Scientist: What surface does this antibody Fv cover on its target, a (2Fe-2S)-binding protein from Bacillales? Here are the sequences.

Target: MPTITYLTSGKSIEVGTEANLLRTSIRHGGEVPFKCGGGLCGTCRVKVVEGRENLSKVMRKEVDRIGREQIEEGYRLACQTFVNGDVTLVWGTDAESLPQPASSTRLANGRESAQPLSR

Starting design: VH: EVQLVQSGAEVKKPGASVKVSCKASGYTSAHDIVHWVRQAPGQGLEWIGGIYPKNGFTYYRRKFQGRVTMTADTSTSTVYMELSSLRSEDTAVYYCARQGVVKEDNPELSVYWGQGTLVTVSS VL: DVQVTQSPSSLSASVGDRVTITCRSSQSLSNGGDYNGLSWYLHKPGKAPQLLIYDATTRASGVPDRFSGSGSGTDFTLTISSLQPEDFATYYCLQTKQIRRTFGQGTKVEIK

The two are predicted to dock like this:
């Protein structure tokens, strides 16, 4: 069973496959930021510090909203993202202060190599 | 039922280092986030830092950056905190706290605490 | 970093009293919804801290219902509706919105 770790709030939540990152956060108190009133996009930006290879593919609207550079740094919109395995997330100012993710070298379709983050 | 057992009291001289262990018994997960907290005599609780054992991510209070190192051994369910360049103001009881995984069918947050480890720094 | 400040620093009370402790944050602890990254702990000398309230209002398992948490944003309150002999302790708020946690300075509740 996949575990989503909302590291900023300090909560790890065991879920089924295909769980949505934002809906799981709302349902189980993961505390990912979001807005009311018609859309949750943009405000729900998270940085994936581990398990990028376990996420659904990047959607065009994610690239349009947060840019390709941030996608390459590991950012996703939680409202657009589903899990197939363990994932670790941070957000807000903590995303800028943590070490680089121990993410795979896998592209959206591909292979992986996980390494511990330095410092 | 999870129990955390910390290593025993230590007496150290200024400038030395101390390494405190925190071993869990019972069911644990590498996804359990572990925090370290201390209380010096006559002072309040002070958060030192935390570690995510699954991948070894660490986050320290800024005043401890450069003096503290936290590590985890998931095969033994043990987390360690090492504090270097000890000063007399580092005399405190050091606690570990393990935050359990929340499950969909039992969404309760559980936090388990160690018994505390007295570290005394004196010349 | 987010700072949290408690008031009062200490208080004297009798068994049966209603006790109110406040915690003010330098930044909003809200995530945009109903959850706020604030916890309340009880601490007695010689014992480990005990979690009372998390997410500002949620009582931890096994905590008596005389303990309640309220507030949002920057202002939070722990209320003990009828103080019991075992409740004389020091109480701490802890912000959990940021990964680097910060405790309040504590509120000592003493017997009058």
């Amino acid at each position: 069973m996949p575990t989503i770790t909302y590291l900023t709030s300090g909560k790890s939540i065991e879920v089924g496959t295909e769980a949505n990152l934002l809906r799981t956060s709302i349902r189980h108190g993961g505390e990912v930021p979001f807005k009311c009133g018609g859309g949750l996009c943009g405000t729900c930006r998270v940085k994936v510090v581990e398990g990028r290879e376990n996420l659904s593919k990047v959607m065009r609207k994610e690239v349009d909203r947060i840019g390709r550079e941030q996608i390459e740094e590991g950012y996703r919109l939680a409202c657009q993202t589903f899990v197939n395995g363990d994932v670790t997330l941070v957000w807000g100012t903590d995303a800028e202060s943590l070490p680089q993710p121990a993410s795979s070298t896998r592209l959206a379709n591909g292979r992986e190599s996980a390494q511990p983050l330095s410092r | 039922e999870v129990q955390l057992v910390q290593s025993g009291a230590e007496v150290k001289k200024p400038g030395a280092s101390v390494k405190v262990s925190c071993k869990a018994s019972g069911y644990t997960s590498a996804h359990d986030i572990v925090h370290w907290v201390r209380q010096a005599p006559g002072q309040g609780l002070e958060w030192i830092g935390g570690i995510y054992p699954k991948n070894g991510f660490t986050y320290y209070r800024r005043k401890f950056q450069g003096r503290v190192t936290m590590t985890a051994d998931t095969s033994t369910s043990t987390v360690y905190m090492e504090l270097s360049s000890l000063r007399s103001e580092d005399t405190a009881v050091y606690y570990c706290a393990r935050q359990g995984v929340v499950k969909e069918d039992n969404p309760e947050l559980s936090v388990y605490w160690g018994q505390g480890t007295l570290v005394t720094v004196s010349s | 970093d987010v700072q949290v400040t408690q008031s009062p620093s200490s208080l004297s009370a009798s068994v049966g009293d209603r006790v109110t402790i406040t915690c003010r944050s330098s930044q909003s602890l809200s995530n945009g919804g109903d959850y706020n990254g604030l916890s309340w702990y009880l601490h007695k000398p010689g014992k480990a801290p005990q979690l009372l309230i998390y997410d500002a209002t949620t009582r931890a398992s096994g905590v008596p219902d005389r303990f309640s948490g309220s507030g949002s944003g920057t202002d939070f309150t722990l209320t003990i509706s009828s103080l019991q002999p075992e409740d004389f302790a020091t109480y701490y708020c802890l912000q959990t919105k940021q990964i680097r946690r910060t405790f309040g300075q504590g509120t000592k509740v003493e017997i009058k």

Colleague: It covers the N-terminal strands and their connecting turn, around target L7 through E14, with flanking contacts near E31, E50 and D94. Binder residues carry a VH or VL label, and numbering is sequential along each chain. All structures, and all verdicts on whether binding rises, falls or holds, are computed rather than measured.

Scientist: What does VH N55K, in CDR-H2, do?

Colleague: Predicted binding is essentially unchanged. Asparagine hydrogen-bonds to target E50, whereas lysine only rests against it, forming no salt bridge despite the opposite charge. VL R100 also loses its hydrogen bond to target S97. The starting design remains the current lead.

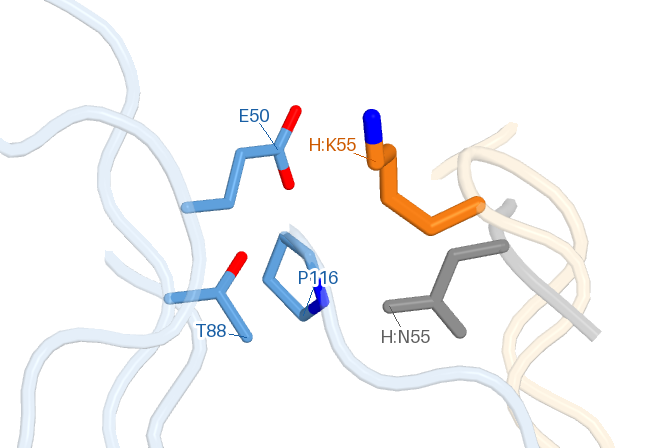
VH N55K near target E50 and T88, with the old side chain gray, the new one orange and target residues blue. The close-ups each come from a single predicted structure, whose polar contacts are dashed; the description keeps to bonds found in a majority of the models.

Scientist: And VL N36Q, in CDR-L1?

Colleague: This candidate is a comparable predicted binder. Either amide only grazes target E31. New contacts appear elsewhere, including a salt bridge from VH K103 to target E14, while the bond to target S97 disappears.

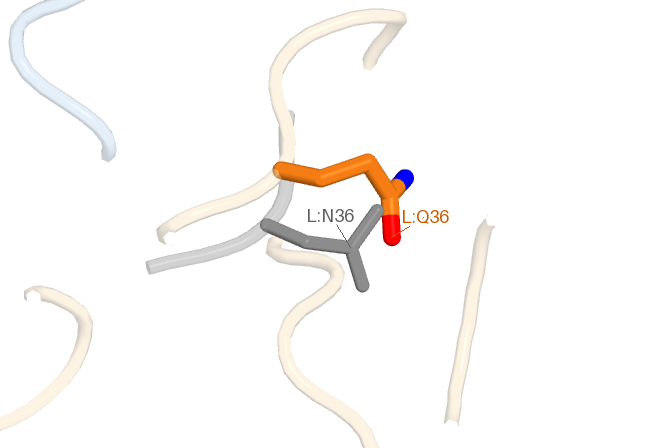
VL N36Q, with no target residue close enough to be drawn.

Scientist: What about VL N31Y, in the same loop?

Colleague: The modelled interaction holds about steady. Tyrosine still lies against target E31 but gives up asparagine's backbone hydrogen bond with target F34. That bond appears dispensable here.

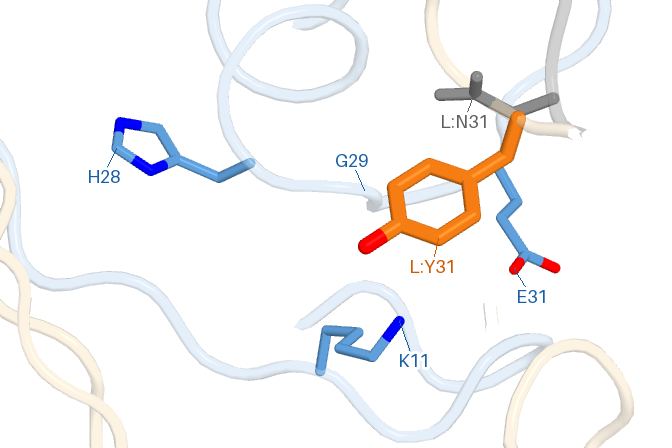
VL N31Y near target H28, G29 and E31, with the old binder overlaid on the new pose.

Scientist: How does VH K103R, in CDR-H3, fare?

Colleague: It is computed to be roughly neutral. Lysine hardly reaches target E14, while arginine forms a salt bridge with it. The bond to target S97 is lost, and an exposed charge pair may gain little over contact with water.

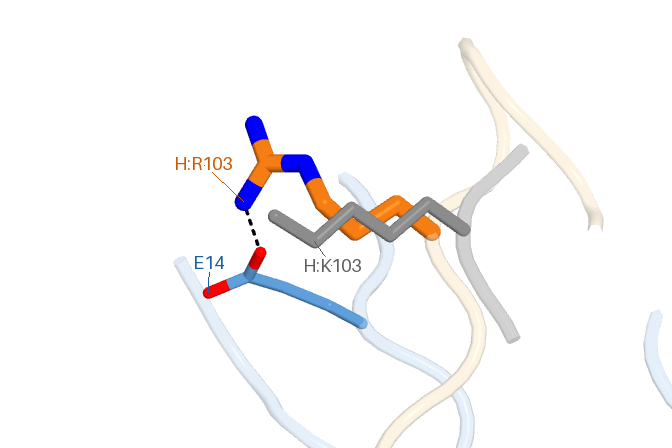
VH K103R beside target E14.

Scientist: What happens with VL G37A, in CDR-L1?

Colleague: Predicted binding stays about the same. Alanine, like glycine, merely brushes target E31, so the added methyl group seems to find little to do.

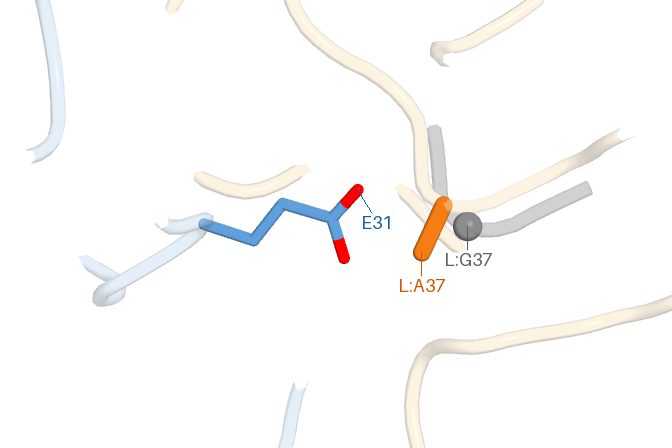
VL G37A beside target E31.

Scientist: Suppose VL G37A comes with VH P107R, in CDR-H3?

Colleague: The pair is expected to bind about as well as the current lead. Proline skims target H28, whereas arginine hydrogen-bonds to the backbone of target R27. The alanine remains peripheral. VH E104 adds hydrogen bonds to target E14, G16 and H28, and the target S97 bond goes. The extra polar contacts bring no clear advantage.

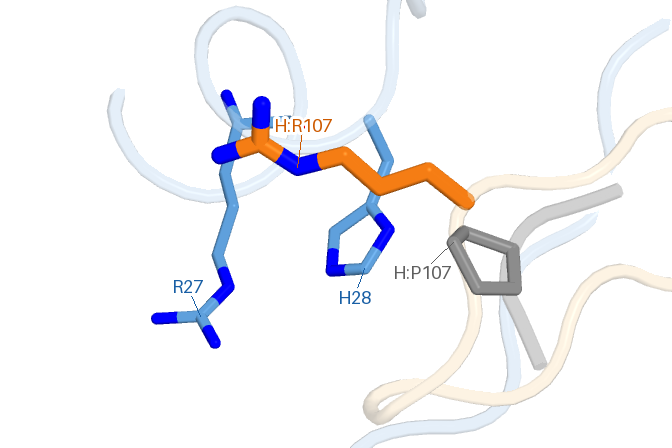
VH P107R near target R27 and H28.

Scientist: What of VH F57Y, in CDR-H2?

Colleague: Predicted binding is about unchanged, so the start is still the current lead. Phenylalanine sits against target L7 and V49, while tyrosine leans on target L98. One hydrophobic contact may compensate for the others.

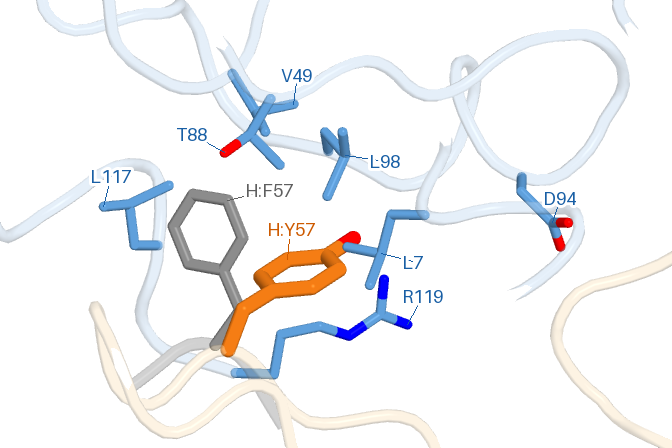
VH F57Y among target L7, V49 and L98.

Scientist: And VH I33T, in CDR-H1, together with VL Y35F, in CDR-L1?

Colleague: Together they are computed to make little difference. Threonine gives up isoleucine's contact with target L7, stays against target G10 and hydrogen-bonds to its backbone, possibly an even trade. The VL ring meets target G29 with or without its hydroxyl.

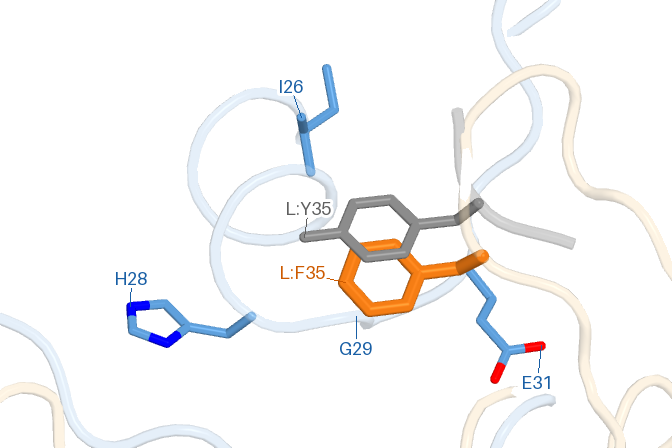
VL Y35F near target H28, G29 and E31.

Scientist: How does VH F57I compare?

Colleague: It is a better predicted binder and becomes the current lead. Isoleucine touches target L7 and V49, just as phenylalanine does, so the contacts alone don't explain the gain. A compact, branched side chain may fit this nonpolar patch more comfortably than a ring.

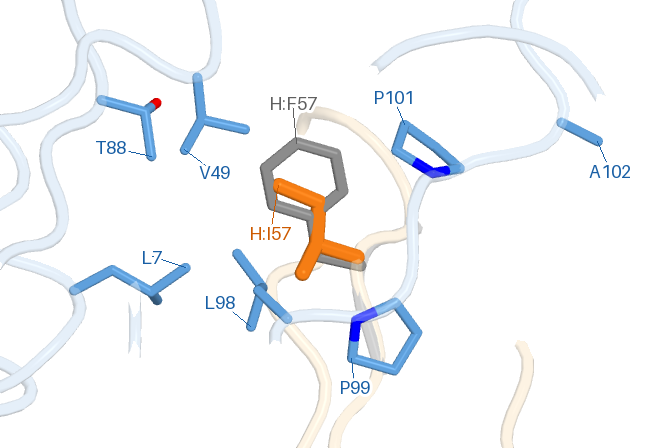
VH F57I among target L7, V49, T88 and L98.

Scientist: On that background, what do VH I57N and the CDR-H3 change VH V102Y do?

Colleague: The modelled interaction gets much weaker, and neither change is kept. Asparagine leaves target L7 and only skirts target V49 and L98. Tyrosine retains valine's backbone hydrogen bonds with target S12 and E14 and adds contact with target I13 and H28. A polar amide on a greasy patch is a plausible cause, though this candidate cannot separate the changes.

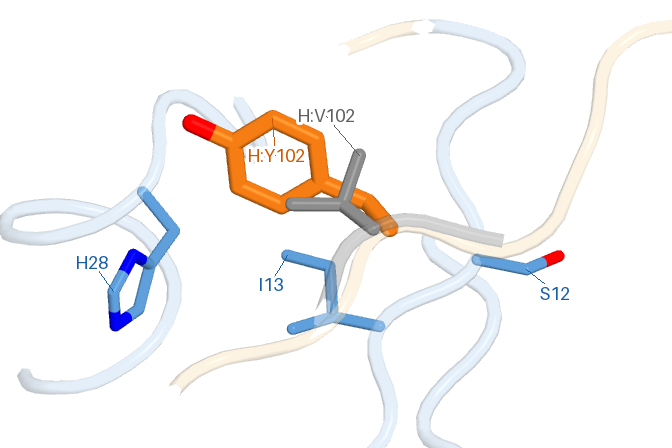
VH V102Y near target S12, I13 and H28.

Scientist: What about VH Y52L, in CDR-H2, with VL I99L, in CDR-L3?

Colleague: Predicted binding is improved, and both join VH F57I in the current lead. VH Y52 contacts target T5, L7 and T88 and hydrogen-bonds to T5; leucine keeps only the packing against T5. VL L99 preserves isoleucine's contacts with target L7, T8 and D94 and also reaches target L98. Elsewhere, VH N55 gains a hydrogen bond to target T88, while VH I57 loses touch with target L7. Better nonpolar fit may outweigh the losses, but neither change can take the credit alone.

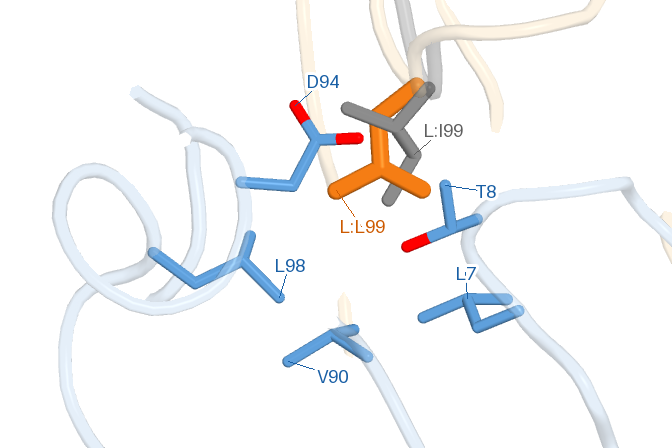
VL I99L among target L7, T8, D94 and L98.

Scientist: How about VH V102Y paired with VL R100Y, in CDR-L3?

Colleague: This candidate is expected to bind much like the current lead, which stays. VH Y102 again adds contact with target I13 and H28. VL R100 scarcely meets target S97; its replacement settles against target D94, which VL L99 releases. The result hints that VH I57N drove the earlier drop, although the background and partner change differ.

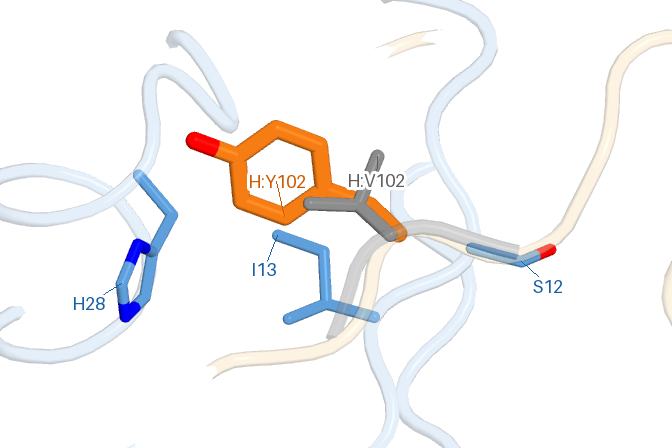
VH V102Y beside target S12, I13 and H28.

Scientist: What does VL T96Y, also in CDR-L3, give?

Colleague: There is no real shift in predicted binding. Threonine sits at the fringe of target T8 and S9, and tyrosine makes fuller contact with S9. CDR-L1 also gains hydrogen bonds to target E31 and F34, yet the current lead stands.

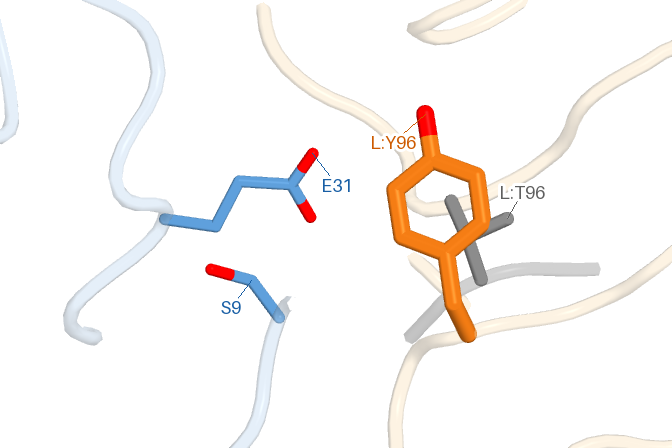
VL T96Y near target S9 and E31.

Scientist: And VH I33T combined with VH P107L?

Colleague: That combination is computed to be unfavorable and is left behind. Threonine again trades target L7 for a hydrogen bond to the target G10 backbone, while leucine presses on target H28, which proline only skims. The contacts offer no clear explanation. Losing proline might loosen the loop, but arginine is tolerated there in an earlier pair, as is VH I33T in another. The cost may depend on leucine itself, the pairing or the new background.

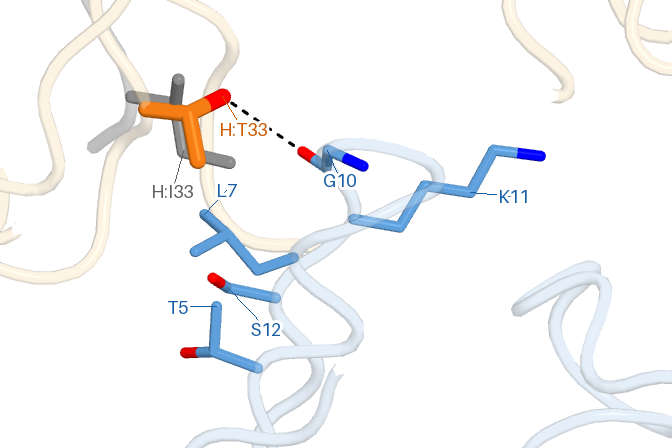
VH I33T among target T5, L7 and G10.

Scientist: What follows from VH Q99V, in CDR-H3, with VL R101H, in CDR-L3?

Colleague: The modelled interaction is about as strong as before, and neither is carried forward. Valine loses glutamine's hydrogen bond to the target G10 backbone. Histidine keeps arginine's bond to the backbone of target T8 but drops the one to S9. Those bonds may add little, or new contacts, such as VH I33 against target T5, may compensate.

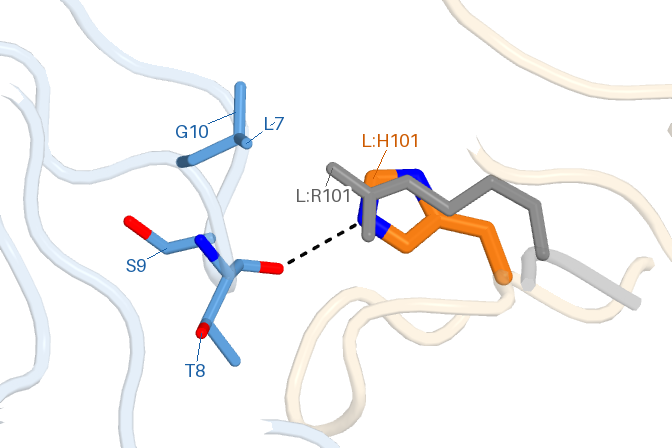
VL R101H near target T8, S9 and G10.

Scientist: Which design comes out best overall?

Colleague: The one carrying VH Y52L, VH F57I and VL I99L. It is expected to be a much stronger binder than the start, and its interface is predicted with confidence.

Final design: VH: EVQLVQSGAEVKKPGASVKVSCKASGYTSAHDIVHWVRQAPGQGLEWIGGILPKNGITYYRRKFQGRVTMTADTSTSTVYMELSSLRSEDTAVYYCARQGVVKEDNPELSVYWGQGTLVTVSS VL: DVQVTQSPSSLSASVGDRVTITCRSSQSLSNGGDYNGLSWYLHKPGKAPQLLIYDATTRASGVPDRFSGSGSGTDFTLTISSLQPEDFATYYCLQTKQLRRTFGQGTKVEIK

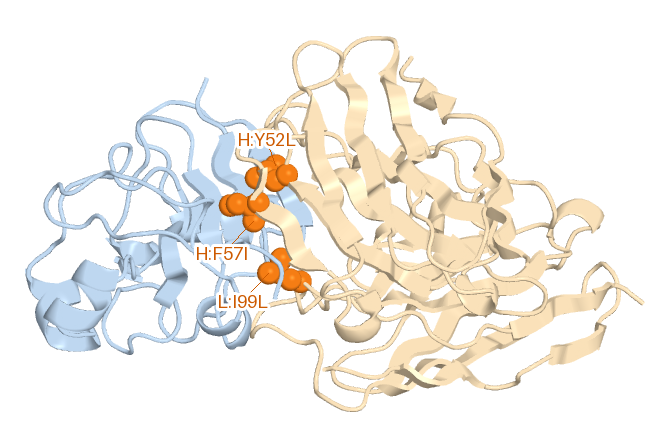
The whole final complex, with the target pale blue, the binder pale orange and the side chains that differ from the start as orange spheres.

Scientist: So what does this target want from a binder?

Colleague: The predictions favor aliphatic side chains around target T5, L7, V49 and L98: isoleucine at VH 57 and, as a pair, leucines at VH 52 and VL 99. VH I33 and VH Y59 also cover target L7. Around that patch, the best model pairs the VH V102 backbone with target S12 and E14, hydrogen-bonds VH N55 to target E50 and T88, and bridges VL D55 to target K11.

They disfavor a polar asparagine at VH 57 combined with VH V102Y, and VH I33T combined with VH P107L. Added hydrogen bonds or salt bridges at the rim do little for predicted binding, so the models favor refining the nonpolar fit while preserving the backbone pairing.